The target is a DUF6894 family protein from Neorhizobium xiangyangii.

Target sequence: MPKFYFHIRTPLELDRDEIGTECASVEEATLQAVRAAREIISEWIKEGSPVDGEVFEIADEQGEVVATVPFASIAQQH

Starting nanobody, numbered sequentially along the chain: QVQLVESGGGLVQAEGSLRLSCLVSGDGIRLNILGWYRQAPGKQREFVARILSSSYIKYADSVRGRFTISKDNSKKTLYLQMGSLQPEDTAVYYCRLAGEGSYWGQGTQVTVSS

Modelled complex:
């Protein structure tokens, strides 16, 4: 199965996913990123640490960004 | 200004354990994206572990099952529990805070003797 890398882009930098995750498709990787973002945001809110411009940048094995999941769009959905 | 200070390194025998700590200081800083990296002599710095939340943690394959990353936001501290240590784990270990800038500690030496 292809590997996808879930990097975290912020206004100031890119925090790279050094490991990656095997997903059957970009669509599956995007769904996994949405679920992960929802859980991360929930914990951050409980800690008093609101979302501030973080984005999952989903890259393929060639390093090309094939999808993005802005944390703000997930936080707004409740 | 943001500072990261590692502690807990030292000399340990193979199969031993160490717990590293990283204290994050600075007003208003979020501990959102935290990680541990290491650099052995003559090698490039390598990823060890990364934590965004208790539900989102990643480990390098070489340490999975032996190392545990955790954080305590109330103490502004990142931890790395290292077990079953081997000589190849010998390195300077660095903590990193990302997201609101890229901040690194000065490192703490871990030496595993055979």
């Amino acid at each position: 199965m292809p590997k996808f890398y879930f990097h975290i882009r912020t206004p100031l930098e890119l925090d790279r996913d050094e490991i990656g995750t095997e997903c059957a498709s970009v669509e599956e990787a995007t769904l996994q990123a949405v679920r992960a973002a929802r859980e991360i945001i929930s914990e951050w809110i409980k800690e008093g640490s609101p979302v501030d411009g973080e984005v999952f940048e989903i890259a393929d094995e060639q390093g090309e960004v094939v999808a993005t999941v802005p944390f703000a769009s997930i936080a707004q959905q409740h | 200004q943001v500072q990261l200070v590692e502690s807990g390194g030292g000399l340990v025998q193979a199969e031993g354990s160490l717990r590293l700590s990283c204290l994050v200081s600075g007003d208003g800083i979020r501990l959102n994206i935290l990680g541990w990296y290491r650099q052995a002599p003559g090698k490039q710095r390598e990823f060890v572990a990364r934590i965004l939340s208790s539900s989102y943690i990643k480990y390098a394959d070489s340490v999975r099952g032996r190392f545990t990353i955790s954080k305590d936001n109330s103490k502004k501290t990142l931890y790395l529990q290292m077990g079953s240590l081997q000589p190849e784990d010998t390195a300077v270990y660095y903590c990193r805070l990302a997201g609101e800038g890229s901040y690194w500690g000065q490192g703490t030496q871990v030496t595993v003797s055979s």

All structures and binding effects here are computed predictions, not measurements.

## Variant 1

I33L changes a CDR1 isoleucine resting on the target's Ile8 and Asp15, and G101S changes a CDR3 glycine that grazes its Leu12 and Glu13. The pair is probably much looser than the starting design. No reliable pose emerges, so the cause is unclear.

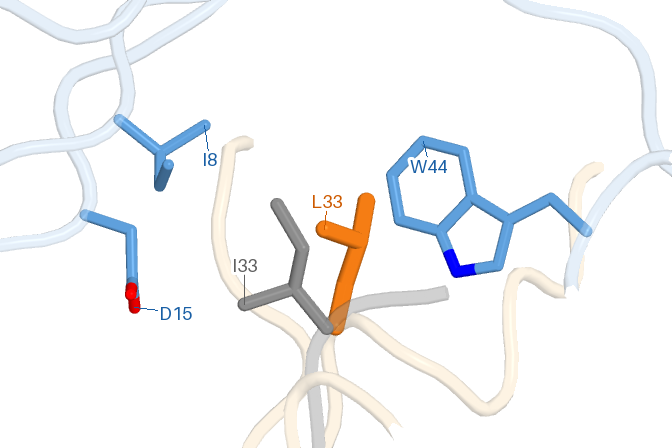
I33L overlaid on the earlier pose near Ile8, Asp15 and Trp44, with the old side chain gray, the new one orange and target residues blue. Throughout, dashed lines are the polar contacts of just the one model drawn; the text follows the consensus of the predictions, so the two can differ.

## Variant 2

R30N joins G101Y. The binder's Arg30 packs against target Ser49, hydrogen-bonds to Pro50's backbone and forms a salt bridge with Glu54. Predicted binding strength shrinks sharply, and the pose is unresolved. Short, neutral asparagine cannot make that salt bridge, which may contribute.

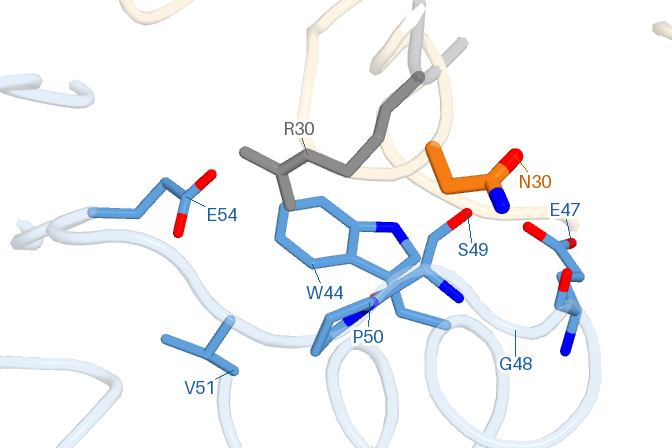
R30N overlaid on the earlier pose, near target Ser49, Pro50 and Glu54.

## Variant 3

This variant combines L52F, R96S and G99F. Leu52 sits on target Ile8 and Ile40, Arg96 pairs with Glu13 and Asp15, and Gly99's backbone bonds to Thr10 and Glu13. The binding outlook is likely very negative. Phe52 keeps leucine's contacts, but Ser96 and Phe99 find no steady partners, suggesting that CDR3 loses its hold.

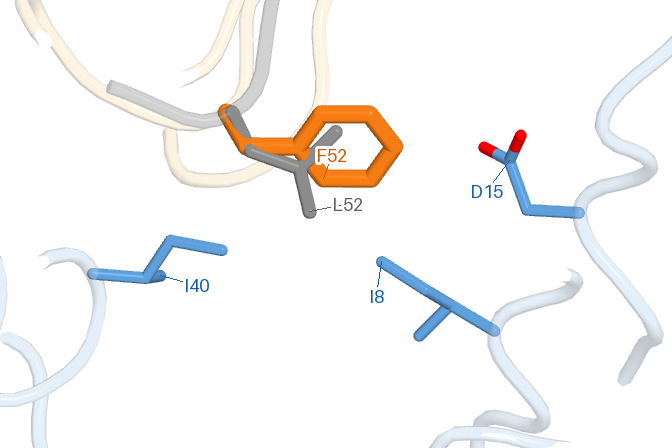
L52F beside target Ile8, Asp15 and Ile40.

## Variant 4

Next come S53R, Y59N and R96K. Ser53 lies against target Ile40 and Glu43, Tyr59 brushes Ile19, and Arg96 has its acidic partners. Binding is probably far looser. The nanobody docks differently, with Arg53 along target residues 15–17 and Lys96 pairing with Glu43 but close to positive Lys46. Bulky arginine may not fit serine's original spot.

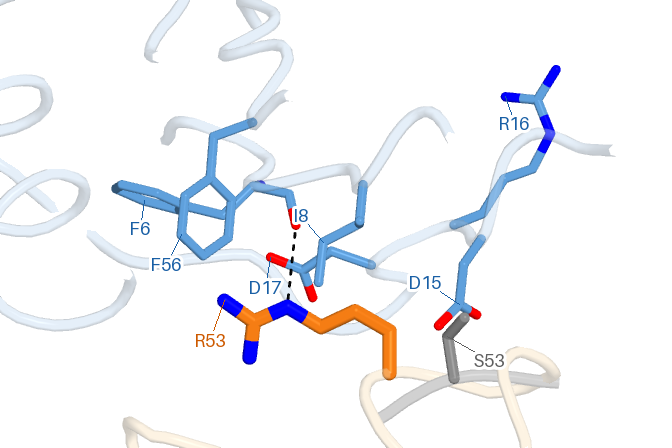
S53R near target Phe6, Asp15 and Asp17, with the old binder overlaid on the new pose.

## Variant 5

R30K shortens the side chain that reaches target Glu54. S55A and Y59P alter residues with only glancing contacts, to target Glu39 and Glu43 and to Ile19, respectively. Predicted strength falls steeply, with no dependable pose. Lysine offers fewer hydrogen-bond donors than arginine, and proline restricts the backbone, so either could be responsible.

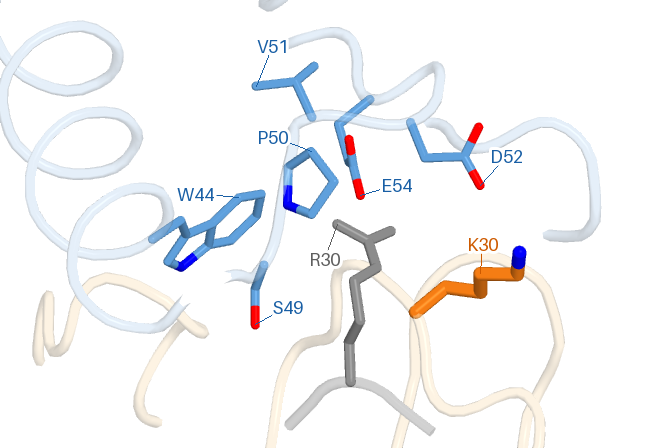
R30K overlaid on the earlier pose, near target Pro50 and Glu54.

## Variant 6

R50Y replaces a CDR2 arginine that pairs with target Asp15 and leans on Asp17, while S102T changes a serine skimming Glu13. The outlook for binding is likely much poorer. The model settles on no pose, but removing a positive charge from this acidic patch is a plausible cause.

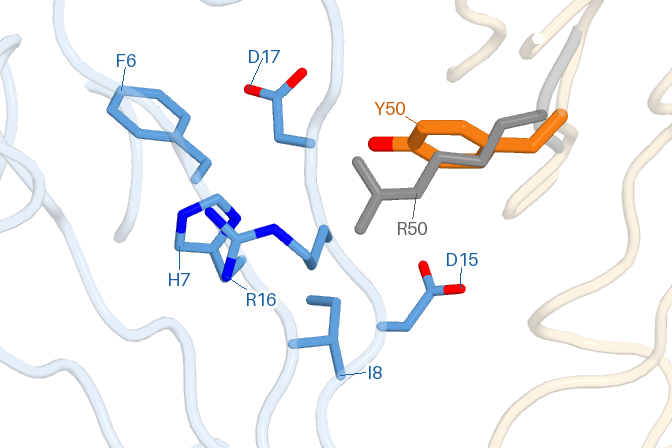
R50Y overlaid on the earlier pose, near target Asp15 and Asp17.

## Variant 7

L31M and Y59V change peripheral residues: Leu31 has no steady contact, and Tyr59 only brushes target Ile19. This pair is probably tighter and becomes the best design so far. Neither new side chain gains a contact, so any benefit looks indirect. Nearby, binder Asn32 bonds to target Ser49's backbone, and binder Lys58 shifts its packing from target Asp17 to Ile19.

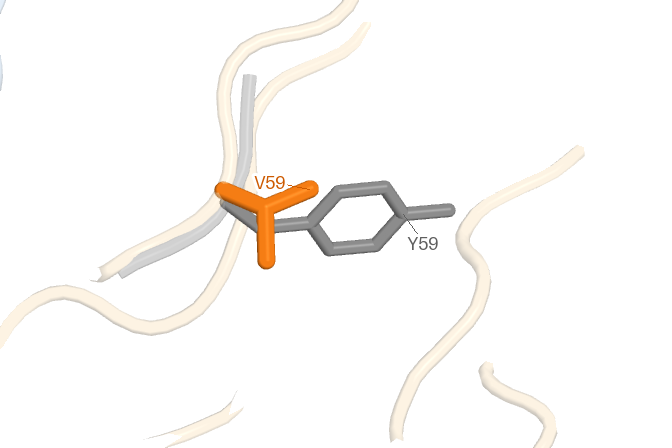
Y59V, with no target residue close enough to be drawn.

## Variant 8

N32L and R50T replace polar residues. Asn32 touches target Trp44 and Ser49, and Arg50 holds Asp15. Predicted binding weakens greatly. Leu32 keeps Trp44 but not the hydrogen bond, and Thr50 loses steady contact. The pose shifts and CDR2 gives up bonds to target Glu43 and Trp44, perhaps because the lost polar contacts held it in place.

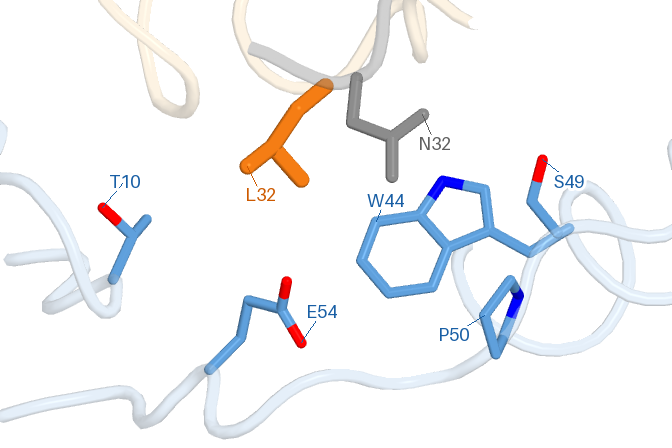
N32L near target Trp44 and Ser49.

## Variant 9

N32L returns with G99D, which changes a glycine whose backbone bonds to target Glu13. The binding outlook is likely negative. Leu32 again lacks the bond to target Ser49, while Asp99 loses the one to Glu13 and sits near Glu54. Repulsion at that particular spot may add to the cost.

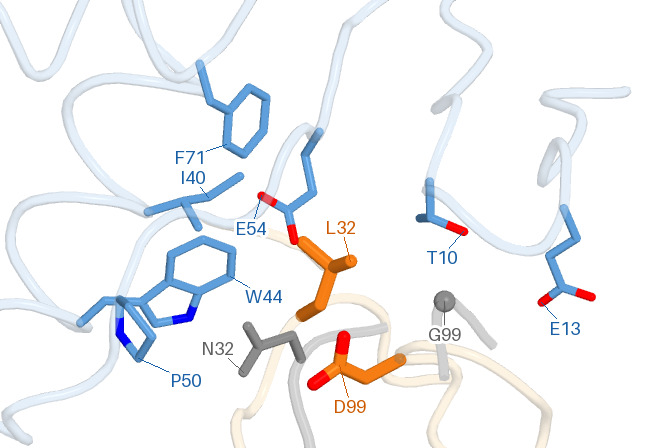
N32L and G99D near target Glu13, Trp44 and Glu54.

## Variant 10

V59S, A98Q and G101N add polar side chains. Val59 grazes target Ile19, Ala98 packs on Asp15, and Gly101 skirts Leu12 and Glu13. The result is probably looser. Gln98 bonds to target Thr10 and Asn101 meets Leu12, but binder Asn32 and Ile33 lose contacts. CDR3's gains may come at CDR1's expense.

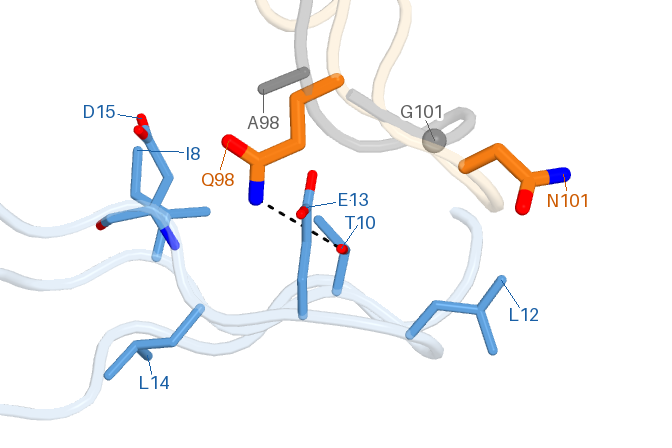
A98Q and G101N beside target Thr10, Leu12, Glu13 and Asp15.

## Variant 11

R50K changes the arginine engaging target Phe6, Asp15 and Asp17, and V59F enlarges the residue near Ile19. Predicted strength grows, and both substitutions carry forward. Lys50 keeps the salt bridge to target Asp15 and bonds to Arg16's backbone, while Phe59 remains peripheral. Positive charge at 50 apparently suffices, though the contacts do not explain the gain.

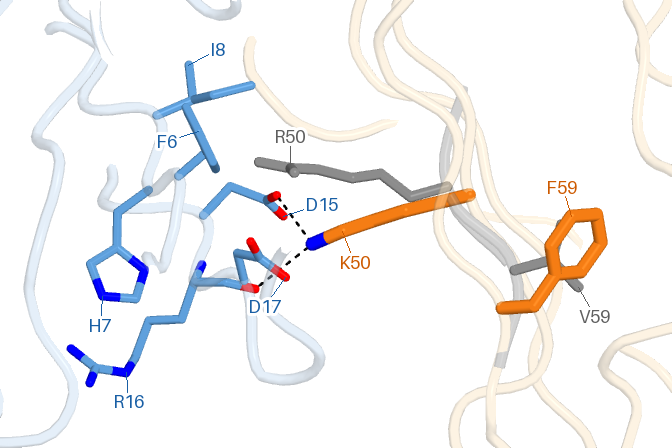
R50K and V59F, with target Asp15, Arg16 and Asp17.

## Variant 12

K58N comes with A98N and G101L. Lys58 pairs with target Asp17 and contacts Ile19 and Thr21, whereas Ala98 and Gly101 only skim the target. The forecast for binding is unfavorable. Asn98 bonds to target Asp15 and Leu101 meets Leu12, but Asn58 hardly reaches Asp17 and binder Arg96 loses its bridge to Asp15. Together, these losses may outweigh the gains.

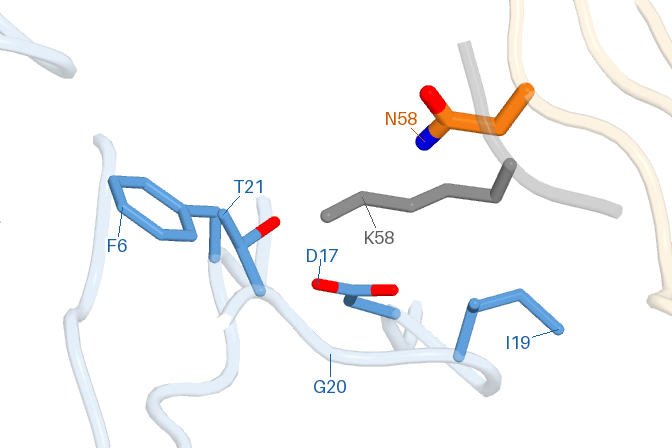
K58N near target Asp17, Ile19 and Thr21.

## Variant 13

Here R30K joins Y56V and G99A. Arg30 holds target Pro50 and Glu54, Tyr56 nestles against Phe6, Ile8 and Phe56, and Gly99 bonds to Glu13. Binding is probably much looser. Lys30 keeps most of arginine's contacts and Ala99 bonds to target Thr10, but Val56 moves to Glu39 and Ile40. Lost aromatic packing is a likely contributor.

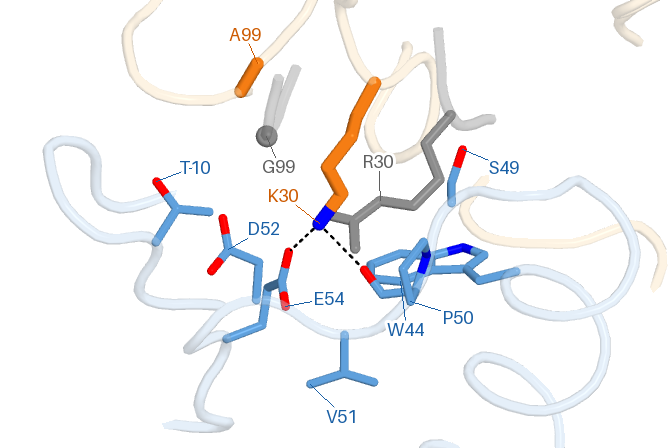
R30K and G99A near target Thr10, Pro50 and Glu54.

## Variant 14

K50R restores arginine opposite target Asp15, while S53G and S54E replace serines now hydrogen-bonded to target Glu39. Predicted strength drops a long way. Arg50 keeps the salt bridge, but Gly53 makes little contact and Glu54 approaches target Glu43. Lost hydroxyls and repulsion from this acidic helix probably both hurt.

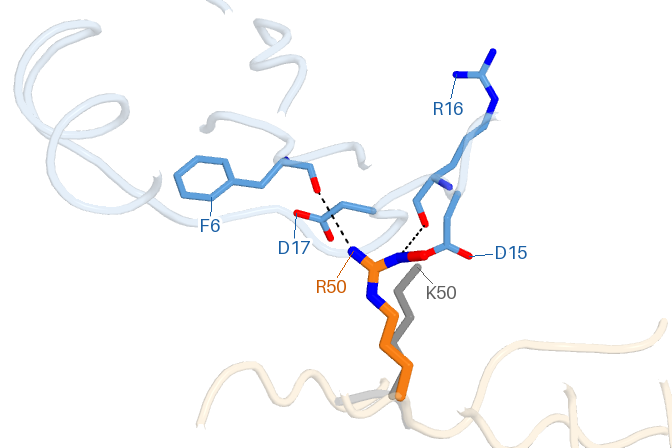
K50R beside target Phe6, Asp15, Arg16 and Asp17.

## Variant 15

A98L, G99E and G101R enlarge small CDR3 residues. Ala98 and Gly101 lightly touch target Leu12, Glu13 or Asp15, and Gly99's backbone bonds to Glu13. The binding outlook is likely positive, making this the best design so far.

Leu98 covers target Thr10, Glu13 and Asp15, Glu99's backbone bonds to Thr10, and Arg101 packs against Leu12. CDR1 also gains contacts with target Trp44 and Pro50. This broader fit may offset the loss of binder Lys58's salt bridge, though no single substitution can take the credit.

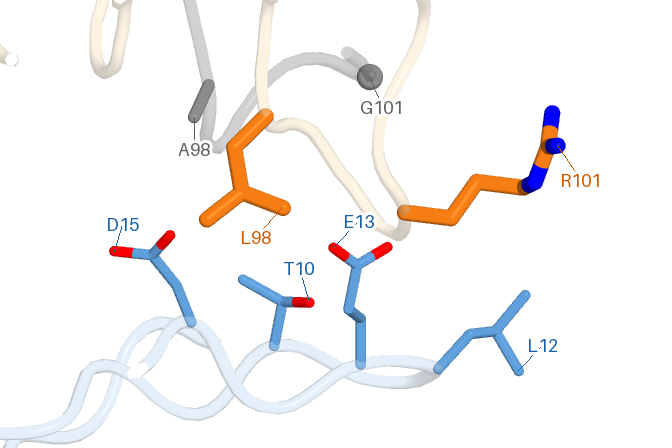
A98L and G101R against target Thr10, Leu12, Glu13 and Asp15.

## Variant 16

R30K is paired with S53F. Arg30 contacts target Pro50, Asp52 and Glu54, and Ser53 rests on Ile40 and Glu43. This variant is probably far looser. The nanobody relocates, putting Lys30 at target Glu28 and Phe53 against Phe6, Ala36 and Phe56. As with arginine, a large residue at 53 may be incompatible with the original pose.

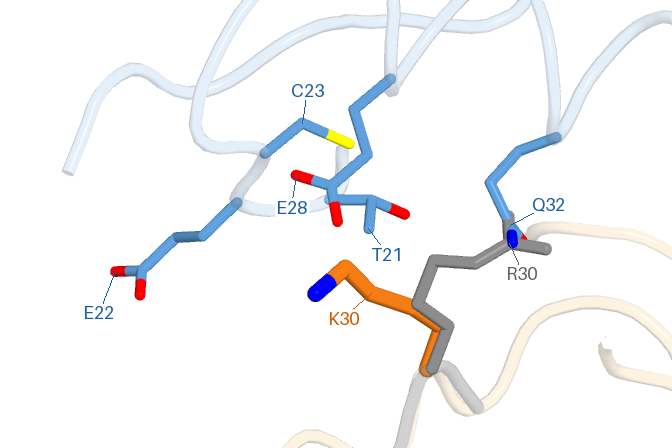
R30K near target Glu28 and Gln32, with the old binder overlaid on the new pose.

## Variant 17

R30Y and N32I replace the arginine paired with target Glu54 and the asparagine bonded to Ser49 and Pro50. Predicted strength shrinks drastically, and no credible pose remains. These more hydrophobic side chains presumably cannot reproduce CDR1's polar hold on the loop.

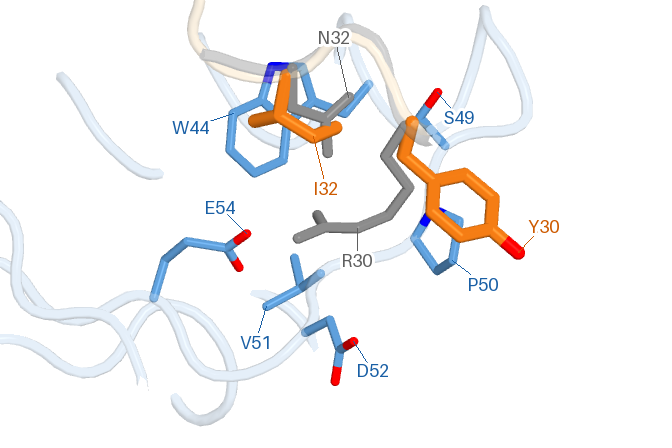
R30Y and N32I overlaid on the earlier pose, near target Ser49, Pro50 and Glu54.

## What this target wants

The best design overall is variant 15, carrying L31M, R50K, Y59F, A98L, G99E and G101R. It is predicted to bind far better than the start, with a confidently modelled interface.

Final sequence: QVQLVESGGGLVQAEGSLRLSCLVSGDGIRMNILGWYRQAPGKQREFVAKILSSSYIKFADSVRGRFTISKDNSKKTLYLQMGSLQPEDTAVYYCRLLEERSYWGQGTQVTVSS

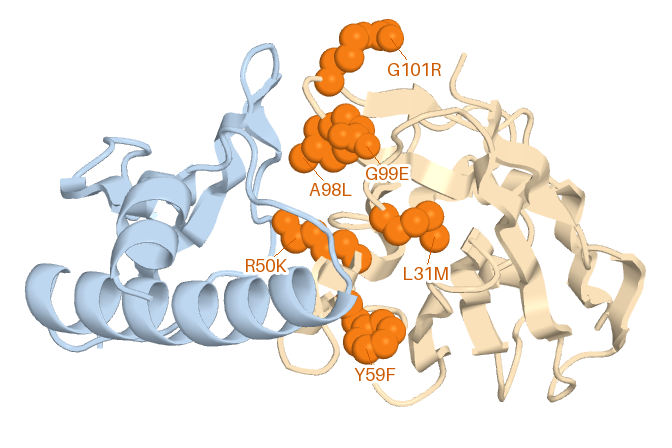
The final complex, with the target pale blue, the binder pale orange and side chains that differ from the start as orange spheres.

Substitutions were always tested in groups, so individual preferences are inferences. The predictions favor positive charges facing the target's acids: binder Arg30 at Glu54, and Lys50 and Arg96 at Asp15. They also favor binder Asn32 bonding to the target's Ser49–Pro50 loop, and Ile33, Leu52 and aromatic Tyr56 covering the hydrophobic surface formed by target Ile8, Ile40, Trp44 and Phe56.

Small, polar serines suit binder positions 53 and 54, against the target's acidic helix. CDR3 has room for longer side chains, with Leu98, Glu99 and Arg101 faring well together along target residues 10–15.

The predictions argue against replacing binder Arg30, even with lysine, or removing the charge at 50 or 96. They also disfavor hydrophobic residues at 32, bulk at 53, an acid at 54 and a small side chain at 56.